# Antibody recognition of an Acetobacter ABM domain-containing protein

## The site

The target is an ABM domain-containing protein from Acetobacter, and the binder is an antibody Fv with a heavy and a light chain. The chosen face mixes acidic, basic, polar and greasy side chains within a small area. A binder must pair charges and satisfy polar groups while still burying enough nonpolar surface to hold on. No single kind of side chain can do all of that.

Every structure here is a computed model, and every stated effect on binding comes from a calculation on such models, not from a bench measurement.

Target sequence: MSEEITVVAFVKAKPGAEQQVADAMKGCVAPTRQEAGNLSYVPQKDQDDPQTFVFVERWVSRQSLNEHMETPHFKAMIASVQDLLDAPVTVHVLKPLAGV

Starting antibody, the first parent: VH: EVQLQQSGPELVKPGASVKVSCKASGYTSTHYAMYWVKQNHGESLEWIAYIVTREEVVFYNQKFQGKATVTLDKSSSTAFMHLNSLTSEDSAVYYCARLQYYKAFWGQGTLVTVSA VL: QAVVTQESALTTSPGETVTLTCRSSTGAVTELDAVNWVQEKPDHLFSGLIGVTNKRLPGVPARFSGSLTGDKAVLTITGAQTEDEAIYFCALLYDNRWVFGGGTKLTVL

The predicted pose of the binder on its target:
């Protein structure tokens, strides 16, 4: 059986590009939530650092996450922000620590 | 063109179990979610569960946990829903459906009648 | 707990434009609710019409359109036909769970 994963993806916008990055992230939400393997998909804004945005996601498997990254809506989002970022996107694929 | 063919009507007694099937044809992909939906006597609709077909992972509506069990036979592209411990409240038409990502294919429905 | 509300019944005539509405008890209906519209014809024959707010499904006549208006979702039938007499359900996707409205019975006289 595939094991459900939690994903945290950090997106750092260049100064002045924060709204454009936020809008691009929001535009990816509805089509991502239509993917069979997506359980939740929530872009969030760091309350202390206006340049930092985070996707908090749940997927039925790593394979479902990998297929998400091949979708037209994901690729469109990446293309729209690629020149607006202050750092590469970092992705953490997570599961709970034992016992918690 | 996706087609969903369900098994025929069931007449069963209280306390019995029933297994409804849903055979998918016309697909080119094994990566989708199949929903099961109940249509009650008053014609209201409730989702029961869905299965993510590649991973064979099932998610249940809390109201139907313990009542419904969903499985998939990948080799025949057939999903199954097992309903246990039937009561008159379970008498309904049950549908399988593919309802995600601009998809809305419905099976023809399976009437389940629970009669003493 | 979300409750999805639709008109219980509407009557129209062939050639008329009719609108069906879909409201949520939790607030305005938005693109994130991924509204679907489904048609039920006699003998429990269900057919999808609209997915994700306004995307007409393959084979669905162009007279059917979906939109968001104010705080609600709307299905519009432009130039209703007698074969459009049916029950129309809207469904909202909330936390990967579909919540169905009670259905609107459309009569075309």

Residues are numbered sequentially along each chain, not by an antibody scheme. On the target, K26, R33 and R58 are basic, while E35 and E67 are acidic. V29, A30, L39 and V60 offer nonpolar surface, and Q34, S61, Q63 and S64 offer polar groups.

## CDR-H2 and the 60–67 stretch

The first mutant combined heavy R54→L + heavy E55→D + light N96→E. In CDR-H2, heavy R54 lay against target Q63, hydrogen-bonded S64 and formed a salt bridge with E67. Its neighbor, heavy E55, packed on target S2, V60 and S61 and hydrogen-bonded both S61 and S64. In CDR-L3, the light N96 side chain hydrogen-bonded the backbone of target N38 and L39 and packed on L39. The result was a large predicted loss, and the parent stayed. The model found no dependable placement for this mutant, so its contacts cannot be read and the loss cannot be divided among the three substitutions.

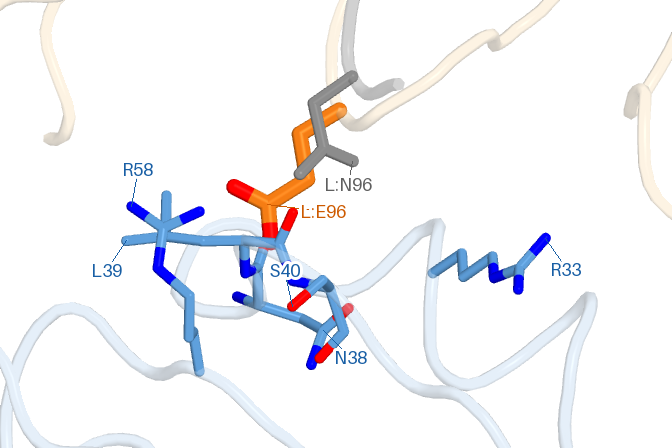
Light N96→E, orange over the old gray side chain and laid onto the parent's pose, with target R33, N38, L39, S40 and R58 in blue. The close-ups each come from a single predicted structure, whose polar contacts are dashed; the text goes by what most predictions agree on, which may be fewer bonds.

The next mutant carried heavy E55→D alone, replacing the glutamate that bridged target S61 and S64. Computed binding went down sharply, and the parent was kept. Again no trustworthy pose emerged. Aspartate keeps the negative charge but is shorter, so reach probably matters here.

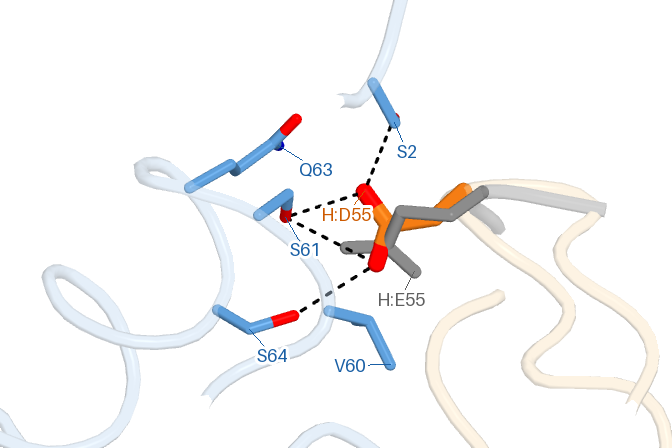
Heavy E55→D beside target S2, V60, S61, Q63 and S64.

## Light-chain loops and the 26–39 stretch

Three light-chain substitutions came together: L32→Q + L93→F + N96→R. Light L32, in CDR-L1, packed on target V29. Light L93, in CDR-L3, only grazed target R33 and Q34, and light N96 held the backbone of target N38 and L39. This mutant was predicted to bind more tightly and became the new parent. The light Q32 side chain hydrogen-bonded the backbone of target K26 while still touching V29. Light F93 now packed on target R33 and Q34, and light R96 hydrogen-bonded the backbone of R33 and N38 while keeping L39. Heavy Y101 also gained contact with target E35. The broader contact probably helped, but the three substitutions were not separated.

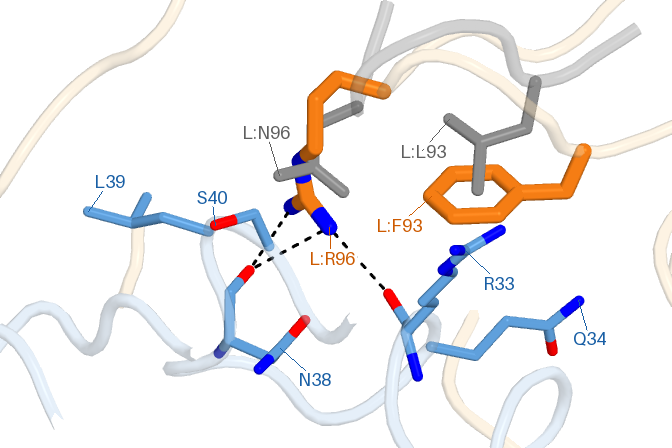
Light N96→R and light L93→F with target R33, Q34, N38, L39 and S40.

Light R97→N followed, next door in CDR-L3. The arginine had no lasting contact with the target. The substitution brought a predicted gain, and this mutant became the parent. The asparagine made no lasting contact either, so the contacts do not explain the improvement.

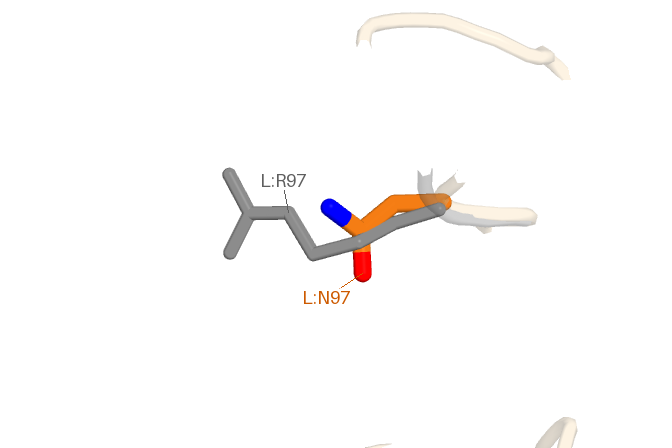
Light R97→N, with no target residue close enough to be drawn.

## CDR-H2: E55, V57 and R54

Heavy E55→L put a nonpolar side chain where glutamate packed on target S2, V60 and S61 and hydrogen-bonded S61 and S64. The mutant was predicted to bind far more weakly, and the parent stood. The pose was too uncertain to interpret. Leucine is of similar size but cannot hydrogen-bond through its side chain, which likely leaves the two serines unsatisfied.

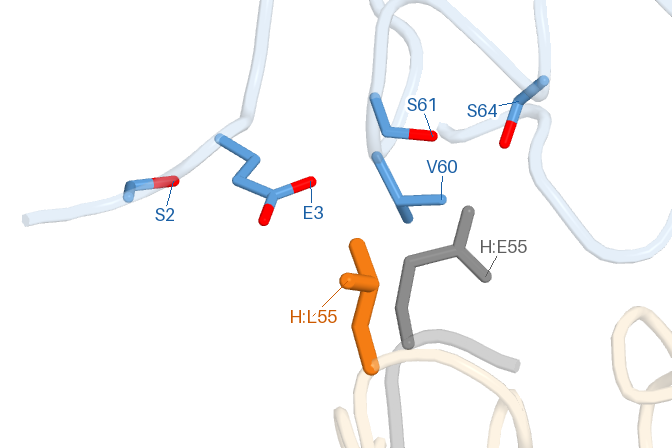
Heavy E55→L near target S2, E3, V60, S61 and S64.

Heavy V57→K changed a CDR-H2 residue that made only slight contact with target S2. Computed binding was essentially unchanged, and the parent was retained. The lysine came near target S2, E3, E4 and V60 without settling firmly on any of them, while heavy E55 lost its packing on S2. Opposite charge nearby seems to have been worth little without a firm contact.

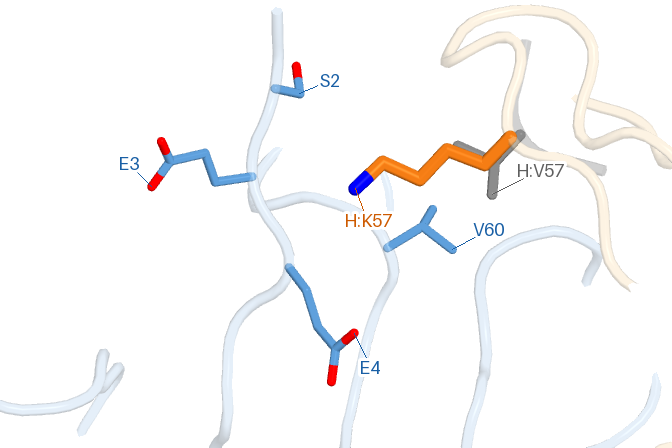
Heavy V57→K near target S2, E3, E4 and V60.

Heavy R54→G removed a whole side chain, one that hydrogen-bonded target Q63 and S64, packed on Q63 and formed a salt bridge with E67. Predicted binding held level, and the parent did not change. Glycine made no lasting contact, but heavy H31, in CDR-H1, moved onto target Q63 and S64 and hydrogen-bonded S64. That shift may have made up for the lost arginine.

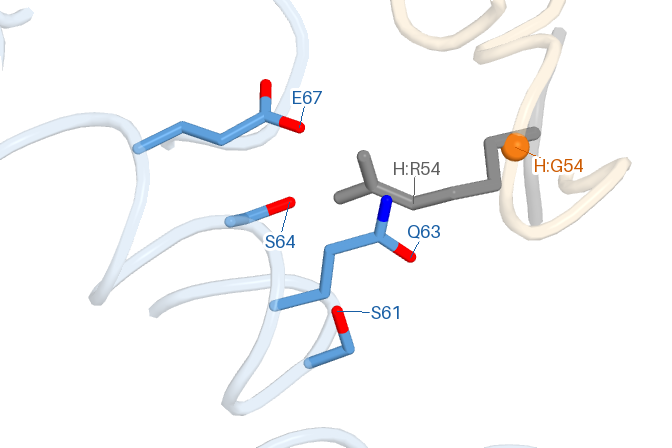
Heavy R54→G with target S61, Q63, S64 and E67.

Heavy E55→T returned to the glutamate resting on target S2, V60 and S61, with its hydrogen bonds to S61 and S64. It brought a large predicted loss, so the parent remained. No reliable pose was found. Threonine can hydrogen-bond, but it is shorter and uncharged, and so is probably a poor stand-in.

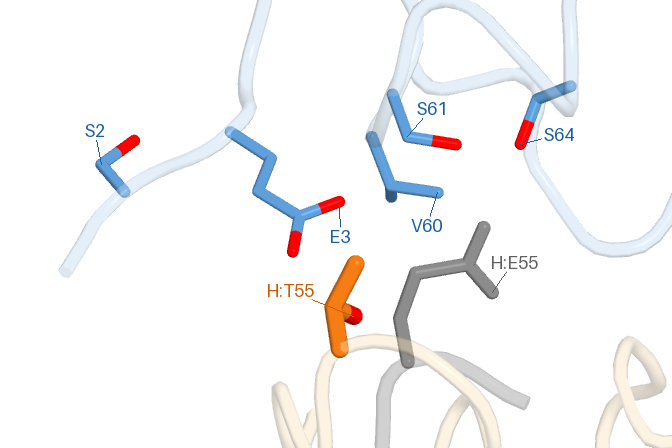
Heavy E55→T near target S2, E3, V60, S61 and S64.

## CDR-L3 and CDR-L1 at L39, Q34 and V29

Light R96→T tested the arginine brought in earlier. In the current parent it packed on target L39 but also sat close to R58, a like charge. The mutant was predicted to bind more weakly, and the parent was kept. Threonine only brushed target N38 and L39. The likely cost was the longer side chain's packing on L39, which apparently outweighed any relief from repulsion.

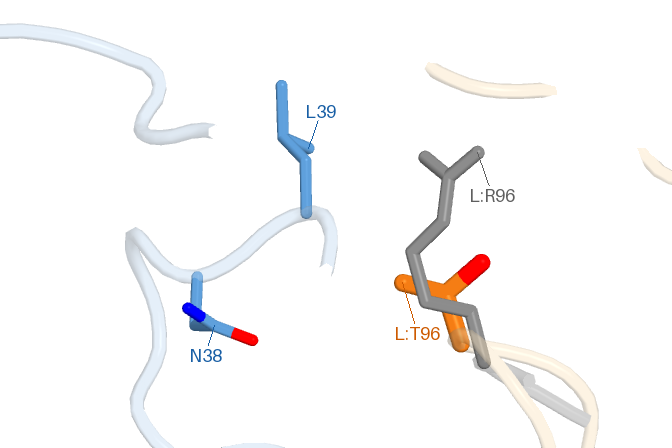
Light R96→T beside target N38 and L39.

Light A34→V enlarged a small CDR-L1 residue whose own backbone hydrogen-bonded target Q34. The change was predicted to weaken binding greatly, and the parent stayed. Valine packed on target A30 and Q34, but that backbone hydrogen bond was gone. Heavy Y101 gained hydrogen bonds to target Q34, through its backbone, and to H73, and light V52 packed on Q34. In exchange, heavy Y101 lost E35, light Q32 lost its hydrogen bond to the K26 backbone, and light F93 no longer packed on Q34. The added bulk probably disturbed a close fit.

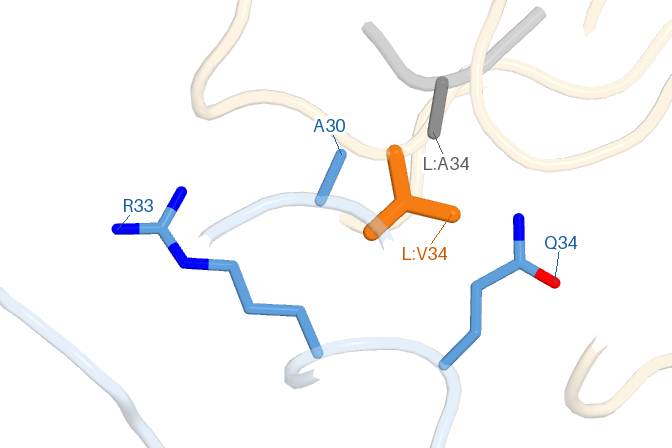
Light A34→V with target A30, R33 and Q34.

One mutant spread its changes over both chains: heavy Y32→I + heavy F59→M + light E31→A. Heavy Y32, in CDR-H1, made slight contact with target A36, and light E31, in CDR-L1, did the same with A30. Heavy F59, in CDR-H2, packed on target L39 and V60. Computed binding went down, leaving the parent in place. Isoleucine and alanine kept the slight contacts, but methionine had no lasting one. Heavy H31 gained packing on target A36 and a hydrogen bond to S64, and heavy V57 packed on V60. Heavy R54 lost its hydrogen bond to Q63, and light R96 moved away from R58. Loss of the aromatic packing is a plausible cause, though the mutant does not isolate it.

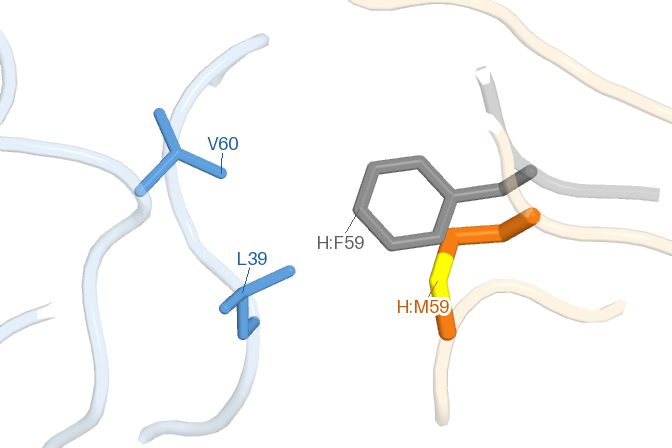
Heavy F59→M beside target L39 and V60.

Light Q32→F replaced the glutamine whose side chain hydrogen-bonded the backbone of target K26 and packed on V29. This gave a predicted gain and a new parent. The phenylalanine packed on both K26 and V29. Its larger nonpolar surface probably suits V29 and more than repaid the lost hydrogen bond.

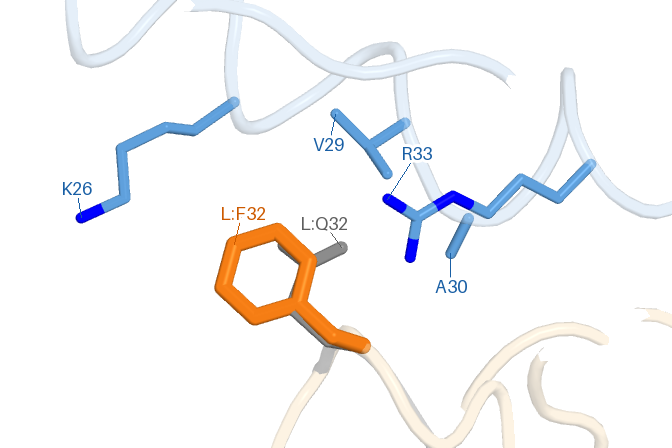
Light Q32→F with target K26, V29, A30 and R33.

## Heavy-chain loops and the rim of CDR-L3

Next came heavy Y32→D + heavy E55→M + light Y94→S. Heavy E55 still packed on target V60 and S61 and hydrogen-bonded S61 and S64. Heavy Y32 touched A36 lightly, and light Y94, in CDR-L3, did the same with R33. The mutant suffered a large predicted loss, and the parent held. Its pose could not be trusted. Methionine cannot replace glutamate's charge or its hydrogen bonds, a likely contributor, but the other two substitutions remain unresolved.

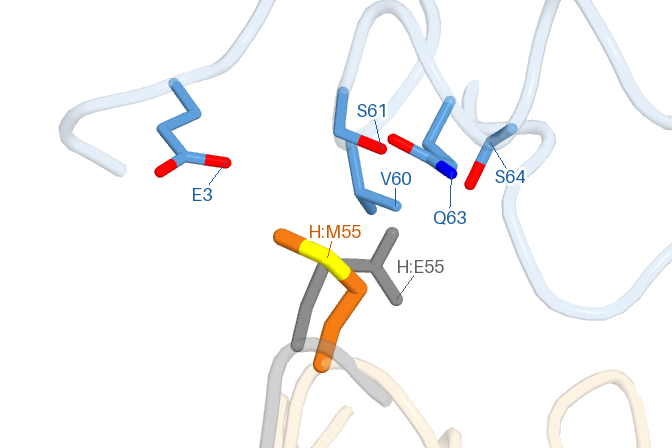
Heavy E55→M, laid onto the parent's pose, near target E3, V60, S61, Q63 and S64.

Heavy R54→V again removed the arginine that packed on target Q63 and paired with E67. No real change in binding was predicted, and the parent carried on. Valine barely met Q63, while heavy H31 picked up packing on S64, which may have offset the missing salt bridge.

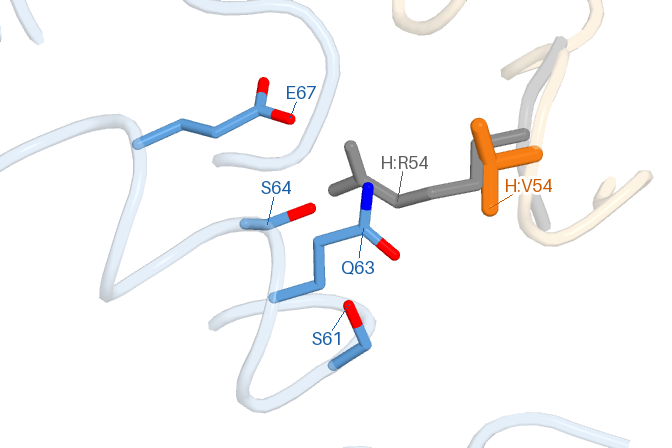
Heavy R54→V with target S61, Q63, S64 and E67.

Heavy Q100→E + heavy Y101→D + light F93→L altered CDR-H3 and CDR-L3 together. Heavy Y101 packed on target P31, Q34, E35, T71 and H73 and shared a backbone-to-backbone hydrogen bond with Q34. Heavy Q100 lightly touched Q34, E35 and A36, and light F93 packed on R33 and Q34. Computed binding fell steeply, so the parent survived. Heavy D101 and light L93 kept only slight contacts, heavy E100 kept none that lasted, and light R96 was no longer close to R58. Losing the tyrosine's broad packing is the most visible change, though blame cannot be assigned.

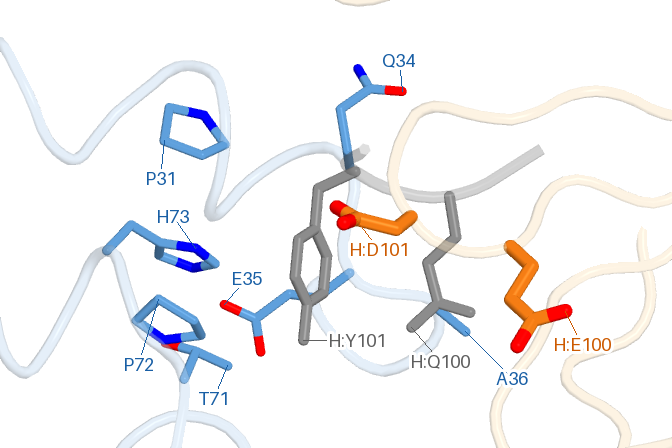
Heavy Y101→D and heavy Q100→E near target P31, Q34, E35, A36, T71, P72 and H73.

Another mutant joined heavy A33→T + heavy R54→S + light F93→L. Heavy A33, in CDR-H1, packed on target A36, heavy R54 on Q63 with its salt bridge to E67, and light F93 on R33 and Q34. It was predicted to bind far more weakly, and the parent was unchanged. Heavy T33 and heavy S54 made only slight contacts, and light L93 kept R33 but not Q34. Heavy H31 gained packing and a hydrogen bond at S64, heavy V52 reached G37, and light R96 left R58. Since R54 had twice been replaced alone without a predicted cost, the loss more likely involves the other two substitutions or the combination.

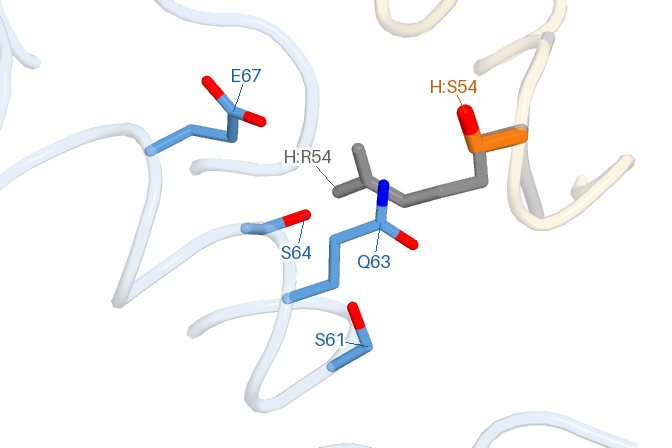
Heavy R54→S with target S61, Q63, S64 and E67.

Light Y94→N changed a CDR-L3 tyrosine that only grazed target R33. Predicted binding stayed about the same, and the parent was kept. Asparagine made no lasting contact, so little was lost.

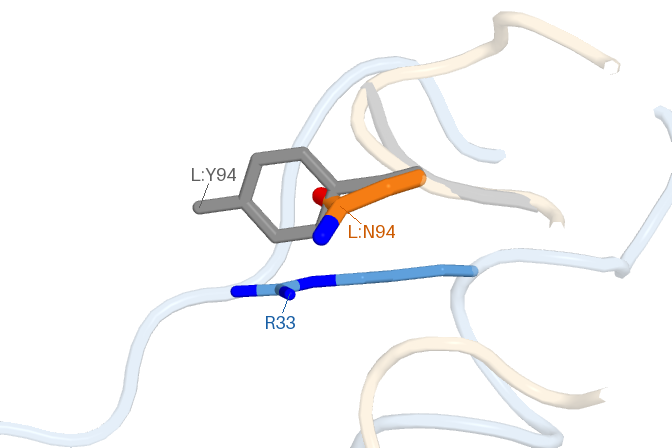
Light Y94→N near target R33.

Heavy E55→N + heavy Q100→N + light W98→K came as a set. Heavy E55 made its usual contacts with target V60, S61 and S64, heavy Q100 touched Q34, E35 and A36 lightly, and light W98, in CDR-L3, grazed Q34. A large predicted loss followed, and the parent remained. No dependable pose was available. Asparagine is polar but shorter and uncharged, which may have contributed, though the three effects cannot be separated.

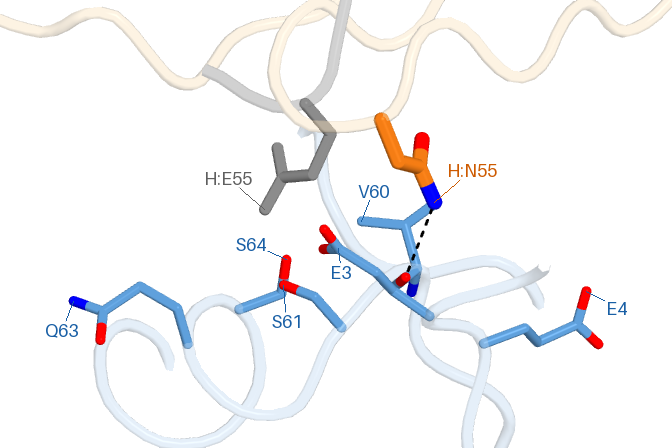
Heavy E55→N near target E3, E4, V60, S61, Q63 and S64.

## What this target wants from a binder

The best design overall was the parent created by light Q32→F. It differs from the start by light L32→F, L93→F, N96→R and R97→N, and shows a large predicted gain over it. Whether it truly binds is unknown.

Best design: VH: EVQLQQSGPELVKPGASVKVSCKASGYTSTHYAMYWVKQNHGESLEWIAYIVTREEVVFYNQKFQGKATVTLDKSSSTAFMHLNSLTSEDSAVYYCARLQYYKAFWGQGTLVTVSA VL: QAVVTQESALTTSPGETVTLTCRSSTGAVTEFDAVNWVQEKPDHLFSGLIGVTNKRLPGVPARFSGSLTGDKAVLTITGAQTEDEAIYFCALFYDRNWVFGGGTKLTVL

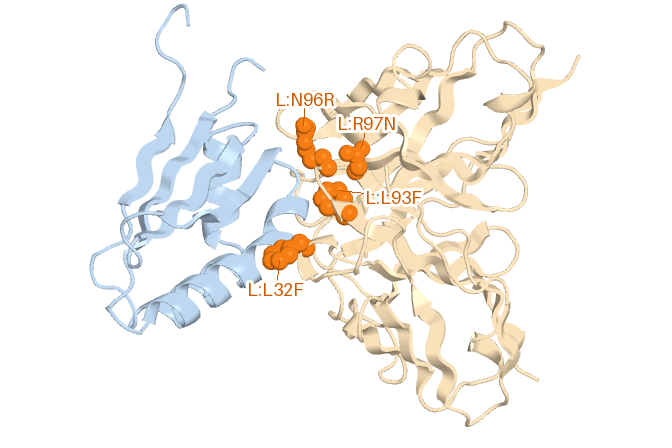
The whole final complex, with the target pale blue, the binder pale orange and the side chains changed from the start as orange spheres.

The predictions favor glutamate at heavy 55 above all. It packs on target V60 and S61 and hydrogen-bonds S61 and S64. Aspartate, leucine and threonine each failed alone, and methionine and asparagine failed in company, so length and an acidic end both appear to matter.

Along the light chain, they favor a large aromatic at position 32 against target K26 and V29, and a long side chain at 96 that packs on L39, even with R58 nearby. Position 34 should stay small, keeping its backbone hydrogen bond to target Q34. Phenylalanine at 93 looks useful over R33 and Q34, but it was only ever changed in combination. Asparagine was favored over arginine at 97, for no reason visible in the contacts.

On the heavy chain, Y101 spans target P31 through H73, and F59 covers L39 and V60. Keeping both aromatics seems prudent, though neither was tested alone. Heavy R54 pairs with target E67 yet looks replaceable, and heavy V57 and light Y94 also tolerated their single changes. The predictions warn most clearly against altering heavy E55 or adding bulk at light 34.